# Tuning an antibody against a YCII-related protein

The target is a YCII-related domain-containing protein from Pseudomonadota. Its site combines a helical surface, several strands and adjoining loops rich in glycine and proline. The binder is an antibody Fv. All structures and outcomes here are inferred by computation, and none has been observed.

Target: MFVVSMAMTGQMDKAKAHMAGHNAWVKQGVDDGVFVLVGNLKPGPGGCLFAVNVDREALDARIATDPFVSEGIVAVEVTETVIHTADKNLQFLEGK

Starting antibody: VH: QVQLQESGPGLVKPSETLSVTCTVSGGSVTDPEYSLGWIRQPPGKGLEWIGSILYKGFTFYNPSLKSRVTISVDTSKNQFSLKLSSVTAADTAVYYCARGYTEYFLYPDPETLMQFDHWGQGTLVTVSS VL: DIQMTQSPSTLSASVGDSVTITCRASQSVSNSVAWYQQKPGKAPKLLIYKASSLQSGVPSRFSGSGSGTEFTLTISSLQPDDFATYYCQQSYLFEVTFGQGTKLEIK

Co-folded model of the target and the binder:
Amino acid sequence: MFVVSMAMTGQMDKAKAHMAGHNAWVKQGVDDGVFVLVGNLKPGPGGCLFAVNVDREALDARIATDPFVSEGIVAVEVTETVIHTADKNLQFLEGK
Amino acid sequence: QVQLQESGPGLVKPSETLSVTCTVSGGSVTDPEYSLGWIRQPPGKGLEWIGSILYKGFTFYNPSLKSRVTISVDTSKNQFSLKLSSVTAADTAVYYCARGYTEYFLYPDPETLMQFDHWGQGTLVTVSS
Amino acid sequence: DIQMTQSPSTLSASVGDSVTITCRASQSVSNSVAWYQQKPGKAPKLLIYKASSLQSGVPSRFSGSGSGTEFTLTISSLQPDDFATYYCQQSYLFEVTFGQGTKLEIK
């Protein structure tokens, strides 16, 4: 599993222009079964994505297609983890 | 219990830079739940937001003023400041500093909450030769 | 840029009346709207945030409603202390805009 932190860089005019493209990009990742959780950073501004079913190379390629990344709107950090224990409703994440 | 107090020059000559400082007491200028803002009001006119600064140092400026505005924070003095360059008589106003409770959401829909719950008393700055 | 248009510009009413002030956004601002009261020579005071949430210490005769593009401030049973200028404010997408103000005058 990869934890993808997307902290906004302060390029707020660009964020307005690319918001729809970014939201479509997130939706595609969810529909593809890659993003299993999508959340807001606290404190913000920014988002956080939890990715499975990809290796690091494929994830990096996917992230590069995000308009927020290509326009410099967010700074991305990727943390890799392997899920040891999950709640009974999330057992499909164990070993991911 | 948070208190804000403006300190400014009173009079500024045309084409010079207007500078106002806000001192915060009873709270921190780096509190991540809040942003710090400047709002002005020309005599007898409405409120105009100038800009705000976040705890991370990100600035948001009124597009009509953006090229002339700088907002900065001095954490050692618990102060934040406004600089407005190339002033004219149209910049004559009462300048307020304010603290805004601030939240950002990108998902599911974009939302920004910025409501100014604490204000300074205001300071009049007159632009005149 | 998002514009906030208040109506009316001036409103005359008597103590005990109920009044409504309207604010219209040039595009949807969700519920990212606040209302302020300002008396002459004083800083504005926050009344309502998130379109309808009452700020602590504000009398319950103040209420807000709306979402998207149209917002209202209602003041029921007007008191002498309520005669002031009122401003709406949006904060959608990292931009702040005030309405032009509504002056509430004693009739």
């Amino acid at each position: 599993m990869f934890v993808v932190s997307m902290a906004m860089t302060g390029q707020m005019d660009k964020a307005k222009a690319h918001m729809a493209g970014h939201n479509a990009w997130v939706k595609q990742g969810v529909d593809d079964g890659v993003f299993v959780l999508v959340g807001n950073l606290k404190p913000g501004p920014g988002g956080c994505l939890f990715a499975v079913n990809v290796d690091r190379e494929a994830l990096d390629a996917r992230i590069a297609t995000d308009p927020f990344v290509s326009e410099g709107i967010v700074a991305v950090e990727v943390t890799e983890t392997v899920i040891h224990t999950a709640d009974k409703n999330l057992q499909f994440l164990e070993g991911k | 219990q948070v208190q804000l107090q403006e300190s400014g020059p009173g009079l500024v000559k045309p084409s010079e830079t207007l500078s106002v400082t806000c001192t915060v007491s009873g709270g921190s200028v780096t509190d991540p739940e809040y942003s710090l803002g400047w709002i002005r009001q020309p005599p007898g006119k409405g409120l105009e937001w100038i800009g705000s600064i976040l705890y991370k140092g990100f600035t948001f400026y009124n597009p009509s003023l953006k090229s002339r505005v700088t907002i900065s924070v001095d954490t050692s003095k618990n102060q934040f400041s406004l600089k407005l360059s190339s002033v004219t008589a149209a910049d004559t106003a009462v300048y307020y500093c304010a603290r805004g409770y601030t939240e950002y959401f990108l998902y599911p829909d974009p939302e920004t909450l910025m409501q100014f719950d604490h204000w300074g008393q205001g300071t009049l700055v007159t632009v005149s030769s | 840029d998002i514009q906030m248009t208040q109506s009316p510009s001036t409103l005359s009413a008597s103590v005990g009346d109920s009044v409504t002030i309207t604010c219209r956004a040039s595009q949807s601002v969700s519920n990212s709207v606040a209302w302020y009261q300002q008396k002459p020579g004083k800083a504005p005071k926050l009344l309502i945030y998130k379109a309808s949430s009452l700020q602590s210490g504000v009398p319950s005769r103040f209420s807000g409603s709306g979402s998207g593009t149209e917002f209202t401030l209602t003041i029921s049973s007007l008191q002498p202390d309520d005669f002031a200028t009122y401003y709406c404010q949006q904060s959608y997408l990292f931009e702040v805009t005030f309405g032009q103000g509504t002056k509430l005058e004693i009739k």

Numbering runs sequentially along each chain. At the start, heavy CDR-H3 reaches the target's helices and strands, heavy CDR-H2 covers the target loops around Gly10 and Pro45, and light CDR-L3 meets target Met8, Met12 and Lys16. Each trial mutates the template, meaning the best design so far, and is compared with it.

## 1. Heavy Y107N

Q: What happens when heavy Y107N puts a small amide into CDR-H3?

A: The mutant performs about as well as the template in silico. Heavy Tyr107 lies against target Val26 and Val38, and its backbone hydrogen-bonds to target Asn40. Asparagine keeps only the Val38 contact, so the ring and that bond seem dispensable here. The template stays.

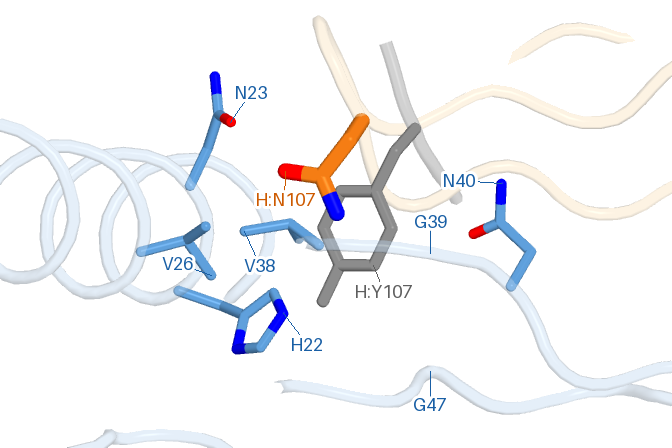
Heavy Y107N near target Val26, Val38 and Asn40, with the old side chain gray, the new one orange and target residues blue. Only one of the repeated predictions is pictured each time, with dashes for its possible hydrogen bonds; the text goes by what most predictions agree on, which may be fewer bonds.

## 2. Heavy Y55W and F60P

Q: How does CDR-H2 respond to heavy Y55W with heavy F60P?

A: The pair underperforms in silico and is dropped. Heavy Tyr55 rests on target Pro43 and hydrogen-bonds to the target Gly44 backbone, while heavy Phe60 covers target Met12. The mutant cannot be placed reliably. Losing the hydroxyl could be responsible, as could proline's constraint on the backbone.

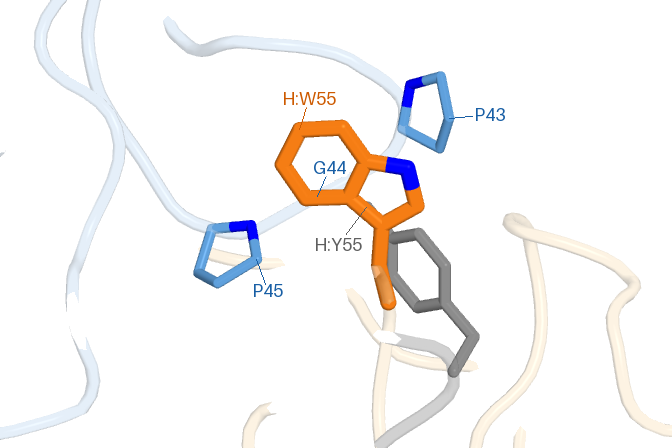
Heavy Y55W beside target Pro43, Gly44 and Pro45.

## 3. Heavy Y107H and light F94Y

Q: What if heavy Y107H in CDR-H3 accompanies light F94Y in CDR-L3?

A: This design underperforms in silico, and the template stands. Both mutations make rings more polar, one facing the target's valines and the other target Met8 and Met12. No dependable binding mode emerges, so the new contacts are unknown.

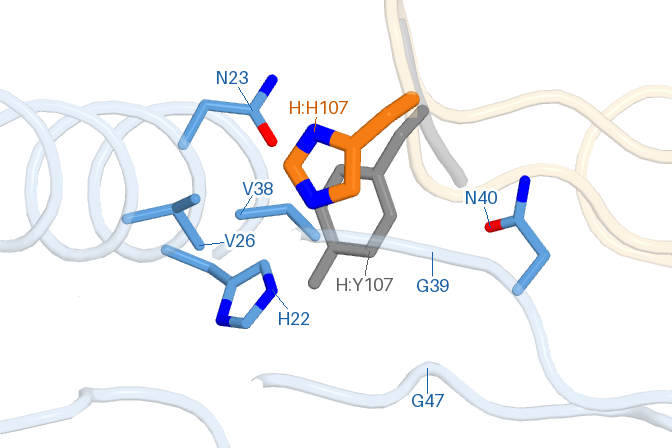
Heavy Y107H near target Val26, Val38 and Asn40.

## 4. Light L93V and F94Y

Q: How does light F94Y fare alongside its neighbor, light L93V?

A: In silico, the result is roughly a tie, and neither is kept. Light Tyr94 retains phenylalanine's contacts with target Met8 and Met12. Light Val93 settles against target Lys16, where leucine only grazes Lys16 and Met19. Tolerance of tyrosine here suggests that histidine was the trouble in trial 3.

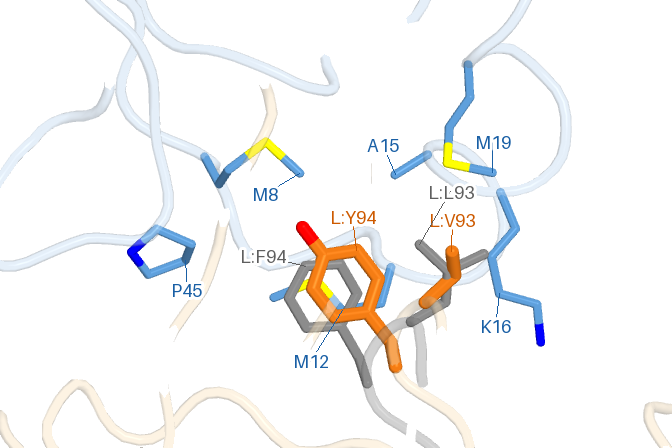
Light L93V and F94Y with target Met8, Met12, Lys16 and Met19.

## 5. Heavy Y107K and light F94M

Q: Can two rings give way to flexible chains, through heavy Y107K and light F94M?

A: The combination underperforms in silico and is discarded. Its position on the target is uncertain. A charge may sit poorly by the target's valines, or methionine may cover target Met8 and Met12 less well than a ring.

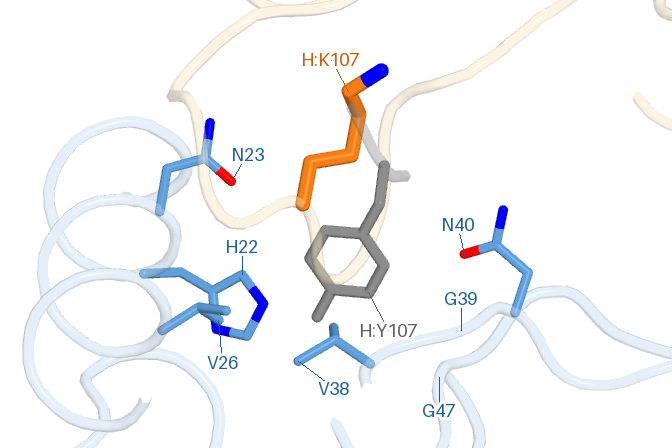
Heavy Y107K near target Val26, Val38 and Asn40.

## 6. Heavy Y104R and light F94L

Q: What comes of heavy Y104R in CDR-H3 plus light F94L?

A: The mutant underperforms the template in silico, so the template remains. Heavy Tyr104 normally lies on target Pro45, a common pairing of rings. Arginine brings positive charge near target Lys42, and leucine offers the methionines less surface. Without a trustworthy modelled complex, either explanation is tentative.

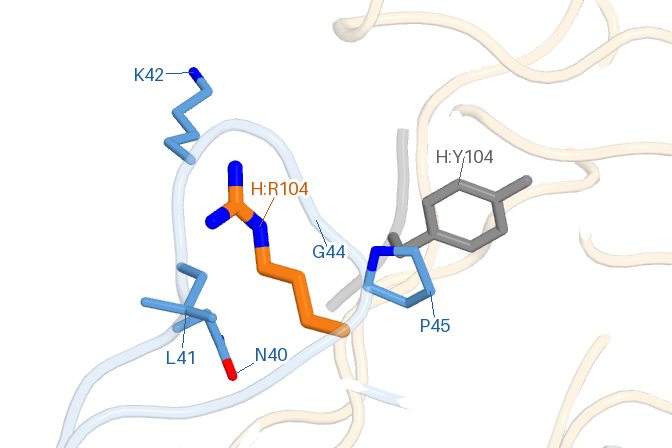
Heavy Y104R near target Lys42, Gly44 and Pro45.

## 7. Light L93P

Q: What does light L93P do to CDR-L3?

A: It performs on a par with the template in silico and is not adopted. Leucine's faint contacts with target Lys16 and Met19 vanish with proline. Together with trial 4, this suggests that the position contributes little at this stage.

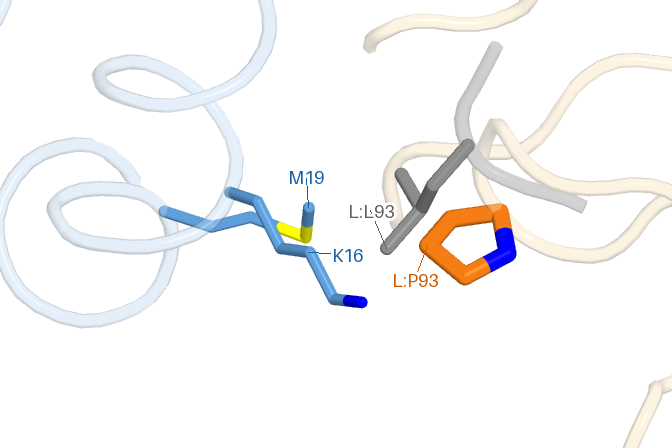
Light L93P with target Lys16 and Met19.

## 8. Heavy L54P and Y55K

Q: What follows from adjacent CDR-H2 mutations, heavy L54P and Y55K?

A: Together they underperform in silico and are set aside. Heavy Leu54 and Tyr55 hold the target loop from Pro43 to Pro45, and the mutant finds no convincing placement. Proline may distort CDR-H2, while lysine lacks tyrosine's flat face and hydroxyl.

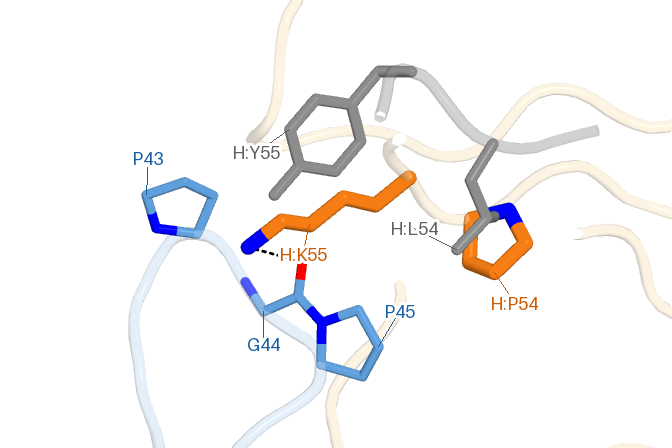
Heavy L54P and Y55K beside target Pro43, Gly44 and Pro45.

## 9. Heavy L106F and E111Y

Q: What is the effect of adding two rings to CDR-H3, with heavy L106F and E111Y?

A: The pair outperforms the template in silico, and both are carried forward. Heavy Phe106 touches target Met8, Met19 and Gly46, as leucine does, but without the backbone hydrogen bond to target Asn40. Neither residue at heavy 111 makes lasting contact, and the salt bridge from heavy Glu103 to target Lys42 disappears. Phenylalanine may fill the nonpolar space better, though this trial cannot divide the credit.

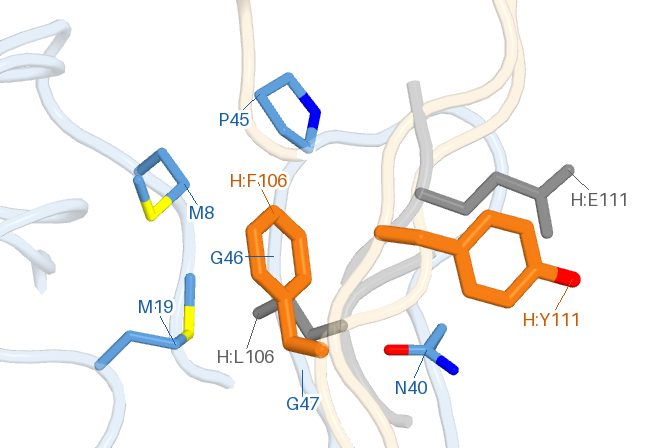
Heavy L106F and E111Y with target Met8, Met19, Asn40 and Gly46.

## 10. Heavy Y104W

Q: What does a larger ring, heavy Y104W, bring?

A: It underperforms in silico and is not retained. Tryptophan keeps tyrosine's contact with target Pro45, reaches target Met12 and adds a backbone hydrogen bond to target Asn40. These gains do not explain the outcome; the bulk may strain the loop.

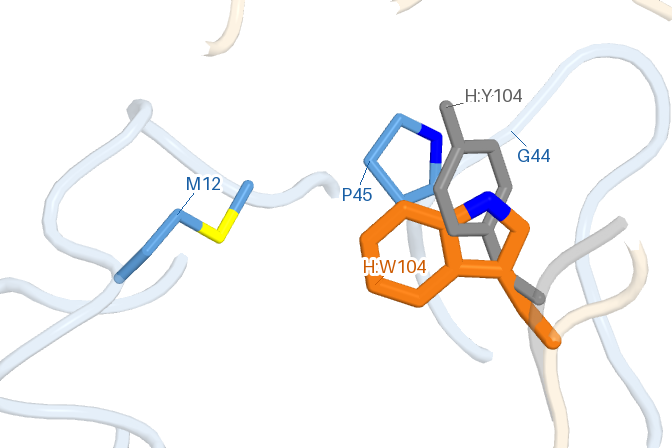
Heavy Y104W with target Met12, Gly44 and Pro45.

## 11. Heavy Y107F and light F94T

Q: How do heavy Y107F and light F94T perform together?

A: In silico they underperform, leaving the template unchanged. Heavy Phe107 keeps target Val26 and Val38, gives up Lys27, and adds Gly39, Gly47, Leu49 and a backbone bond to Asn40. Light Thr94 only skims target Met12, whereas phenylalanine now covers Met12 and Met19.

The antibody also moves. Heavy Glu103 regains its salt bridge, but heavy Leu54 leaves target Pro45, and heavy Phe58 leaves target Met8 and Met12. Reduced nonpolar coverage plausibly outweighs the gains.

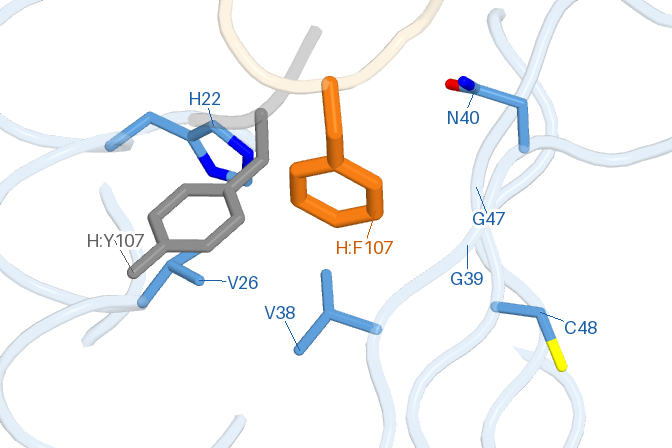
Heavy Y107F with target Val26, Val38, Gly39 and Gly47.

## 12. Heavy F105Y and P110G

Q: What if CDR-H3 gains a hydroxyl and some flexibility, through heavy F105Y and P110G?

A: The design roughly matches the template in silico and goes no further. Either ring at heavy 105 just brushes target Asn40. Glycine loosens proline's contacts with target Met19 and Asn23, while heavy Phe106 picks up target Val74. These small changes may offset each other.

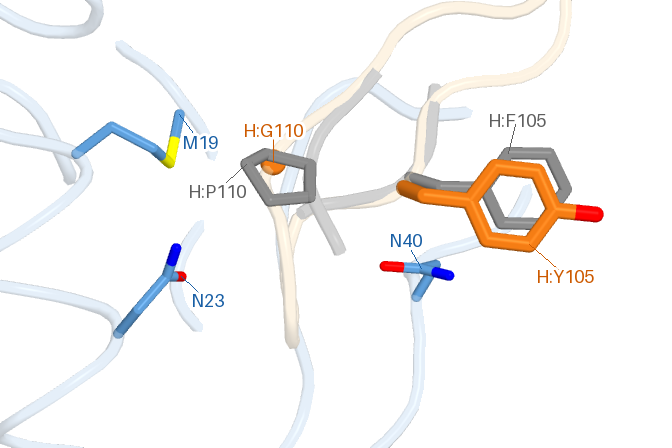
Heavy F105Y and P110G with target Met19, Asn23 and Asn40.

## 13. Heavy P108K

Q: How does CDR-H3 take heavy P108K?

A: This mutation outperforms the template in silico and becomes part of it. Proline scarcely reaches target Asn23, but lysine hydrogen-bonds to it through the backbone. Heavy Phe106 trades target Met8 for Met6 and gains a backbone bond to target His22, while light Leu93 closes on target Lys16. Proline has no backbone NH and restricts loop shape, so its removal may matter more than the added charge.

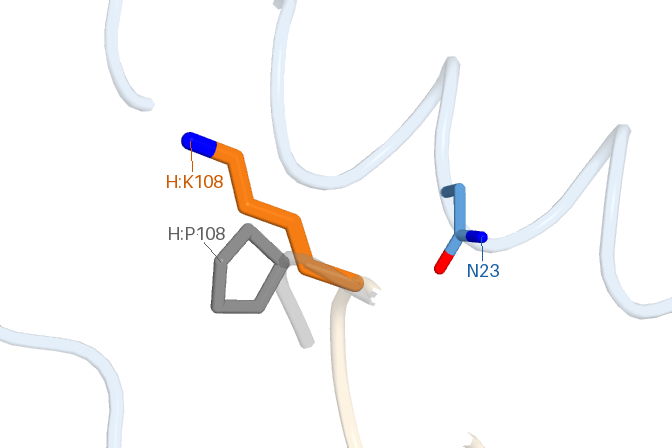
Heavy P108K beside target Asn23.

## 14. Heavy G100A and light Q55H

Q: What about heavy G100A at the base of CDR-H3, with light Q55H in CDR-L2?

A: The pair outperforms in silico, giving a new template. Neither position touches the target consistently, before or after, so contacts offer no explanation. Alanine might steady the long loop, but its effect is not separated from histidine's.

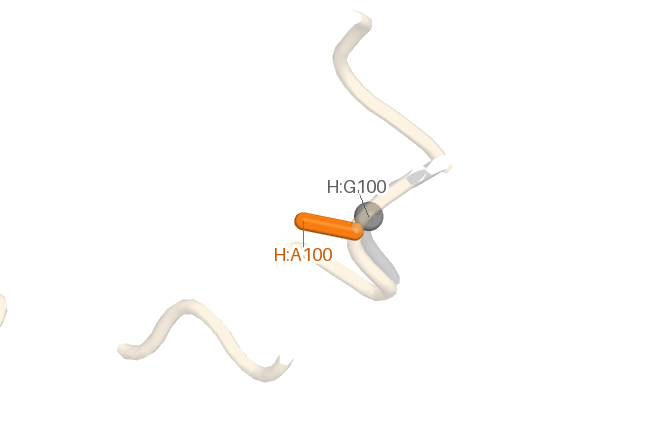
Heavy G100A, with no target residue close enough to be drawn.

## 15. Heavy F106L and Y111E

Q: What happens when heavy F106L and Y111E restore the starting residues?

A: The reversal underperforms by a wide margin in silico, so both rings stay. In this template, heavy Phe106 nestles among target Met6, His22, Gly46, Gly47 and Leu49. Leucine keeps the glycines and the backbone bonds to target His22 and Asn40, but exchanges the other packing for target Met8. Heavy Tyr111 now lies against target Met19 and Asn23 and hydrogen-bonds to Asn23, all of which glutamate loses. The rings appear valuable, at least as a pair.

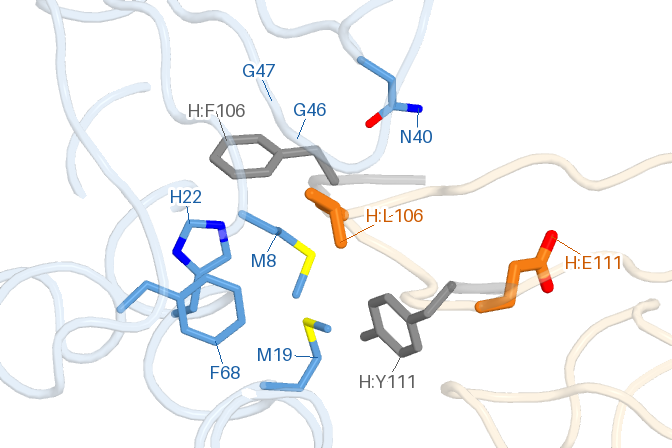
Heavy F106L and Y111E with target Met8, Met19, His22 and Gly46.

## 16. Heavy F105H

Q: What does a smaller, more polar ring do in heavy F105H?

A: It underperforms in silico and is left behind. Both rings only graze target Asn40, but other contacts change. Heavy Tyr104 gains a backbone bond to Asn40, heavy Phe106 loses target Leu49, and heavy Tyr111 lets go of target Asn23. Since tyrosine is tolerated in trial 12, a larger ring here may support the loop's shape.

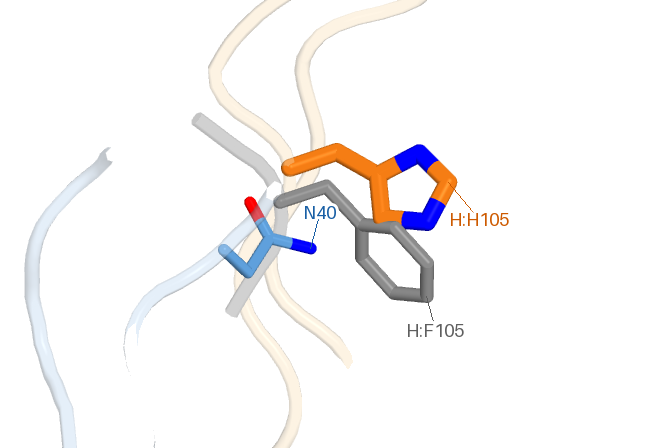
Heavy F105H beside target Asn40.

## 17. Heavy Y55F and F58G

Q: How does CDR-H2 fare with heavy Y55F and F58G?

A: This design underperforms severely in silico, and the template holds. Heavy Phe55 still touches target Gly44 but loses Pro43 and the hydrogen bond, which presumably needs the hydroxyl. Heavy Phe58 spans target Met8, Thr9, Gly10 and Met12, whereas glycine merely skims Thr9 and Gly10. The antibody repositions, and heavy Tyr107 and Lys108 lose target Asn23. Either mutation could drive the decline.

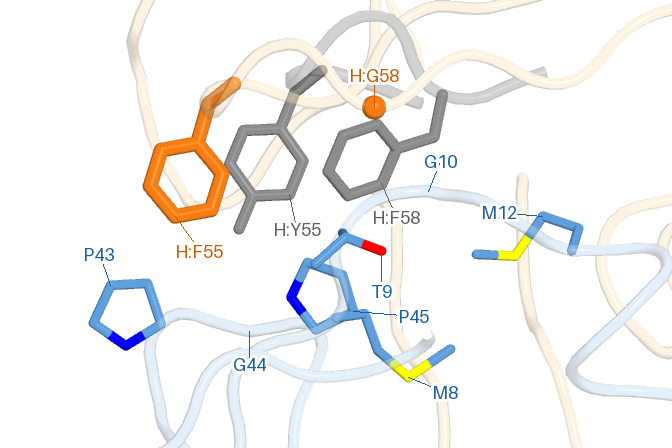
Heavy Y55F and F58G with target Met8, Thr9, Gly10, Met12, Pro43 and Gly44.

## 18. Heavy F106W

Q: What does heavy F106W do at the heart of CDR-H3?

A: Tryptophan underperforms heavily in silico and is rejected. It keeps phenylalanine's packing partners, adds target Asn40 and Cys48, and hydrogen-bonds to Asn40 and the Gly39 backbone. However, the backbone bonds from heavy 106 disappear, heavy Lys108 and Tyr111 lose their bonds to target Asn23, and Tyr111 leaves target Met19. The larger ring probably gains its contacts by displacing the rest of the loop.

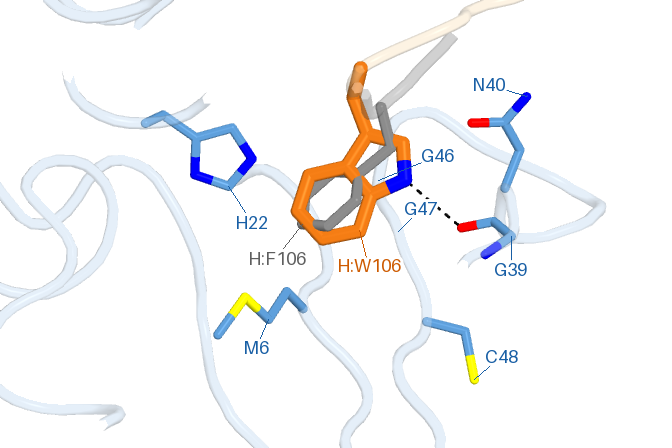
Heavy F106W with target Met6, His22, Gly39, Asn40 and Cys48.

## What the target wants

The best design comes from trial 14 and carries heavy G100A, L106F, P108K and E111Y with light Q55H. It far outperforms the start in silico, with a confidently predicted interface.

Final antibody: VH: QVQLQESGPGLVKPSETLSVTCTVSGGSVTDPEYSLGWIRQPPGKGLEWIGSILYKGFTFYNPSLKSRVTISVDTSKNQFSLKLSSVTAADTAVYYCARAYTEYFFYKDPYTLMQFDHWGQGTLVTVSS VL: DIQMTQSPSTLSASVGDSVTITCRASQSVSNSVAWYQQKPGKAPKLLIYKASSLHSGVPSRFSGSGSGTEFTLTISSLQPDDFATYYCQQSYLFEVTFGQGTKLEIK

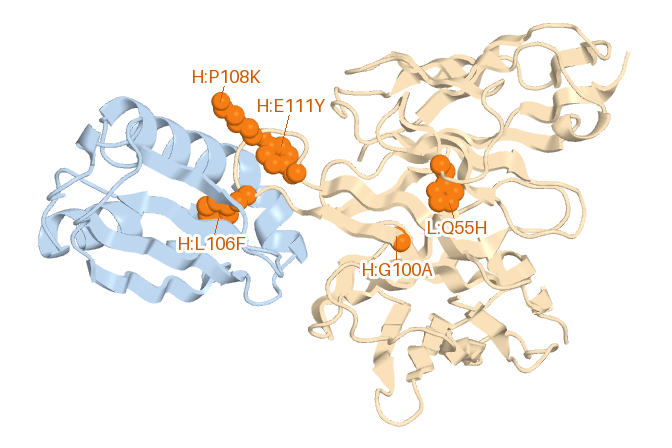
The final complex, with the target pale blue, the binder pale orange and side chains that differ from the start as orange spheres.

In CDR-H3, the predictions favor phenylalanine at heavy 106, between target Met6, His22 and Leu49, paired with tyrosine at heavy 111 against target Met19 and Asn23. They prefer lysine to proline at heavy 108, where the backbone bonds to target Asn23. Tyrosine at heavy 104 and phenylalanine or tyrosine at heavy 105 suit the loop, and heavy Ala100 with light His55 seems to help indirectly.

Around this center, they favor keeping heavy Tyr55 on the target's Pro43–Gly44 loop, with heavy Phe58, heavy Phe60 and a ring at light 94 over the Met12 patch, although these positions were only mutated in pairs. Salt bridges from heavy Lys66 to target Asp13 and light Glu95 to target Lys16 persist, untested. Light 93 tolerates substitution early on, as does heavy 107 with asparagine.

The predictions disfavor tryptophan at heavy 104 or 106, histidine at heavy 105, and the tested pairs that strip rings from CDR-H2 or light 94. Extra contacts at one residue appear to be worth little when they cost the loop its hold on target Asn23.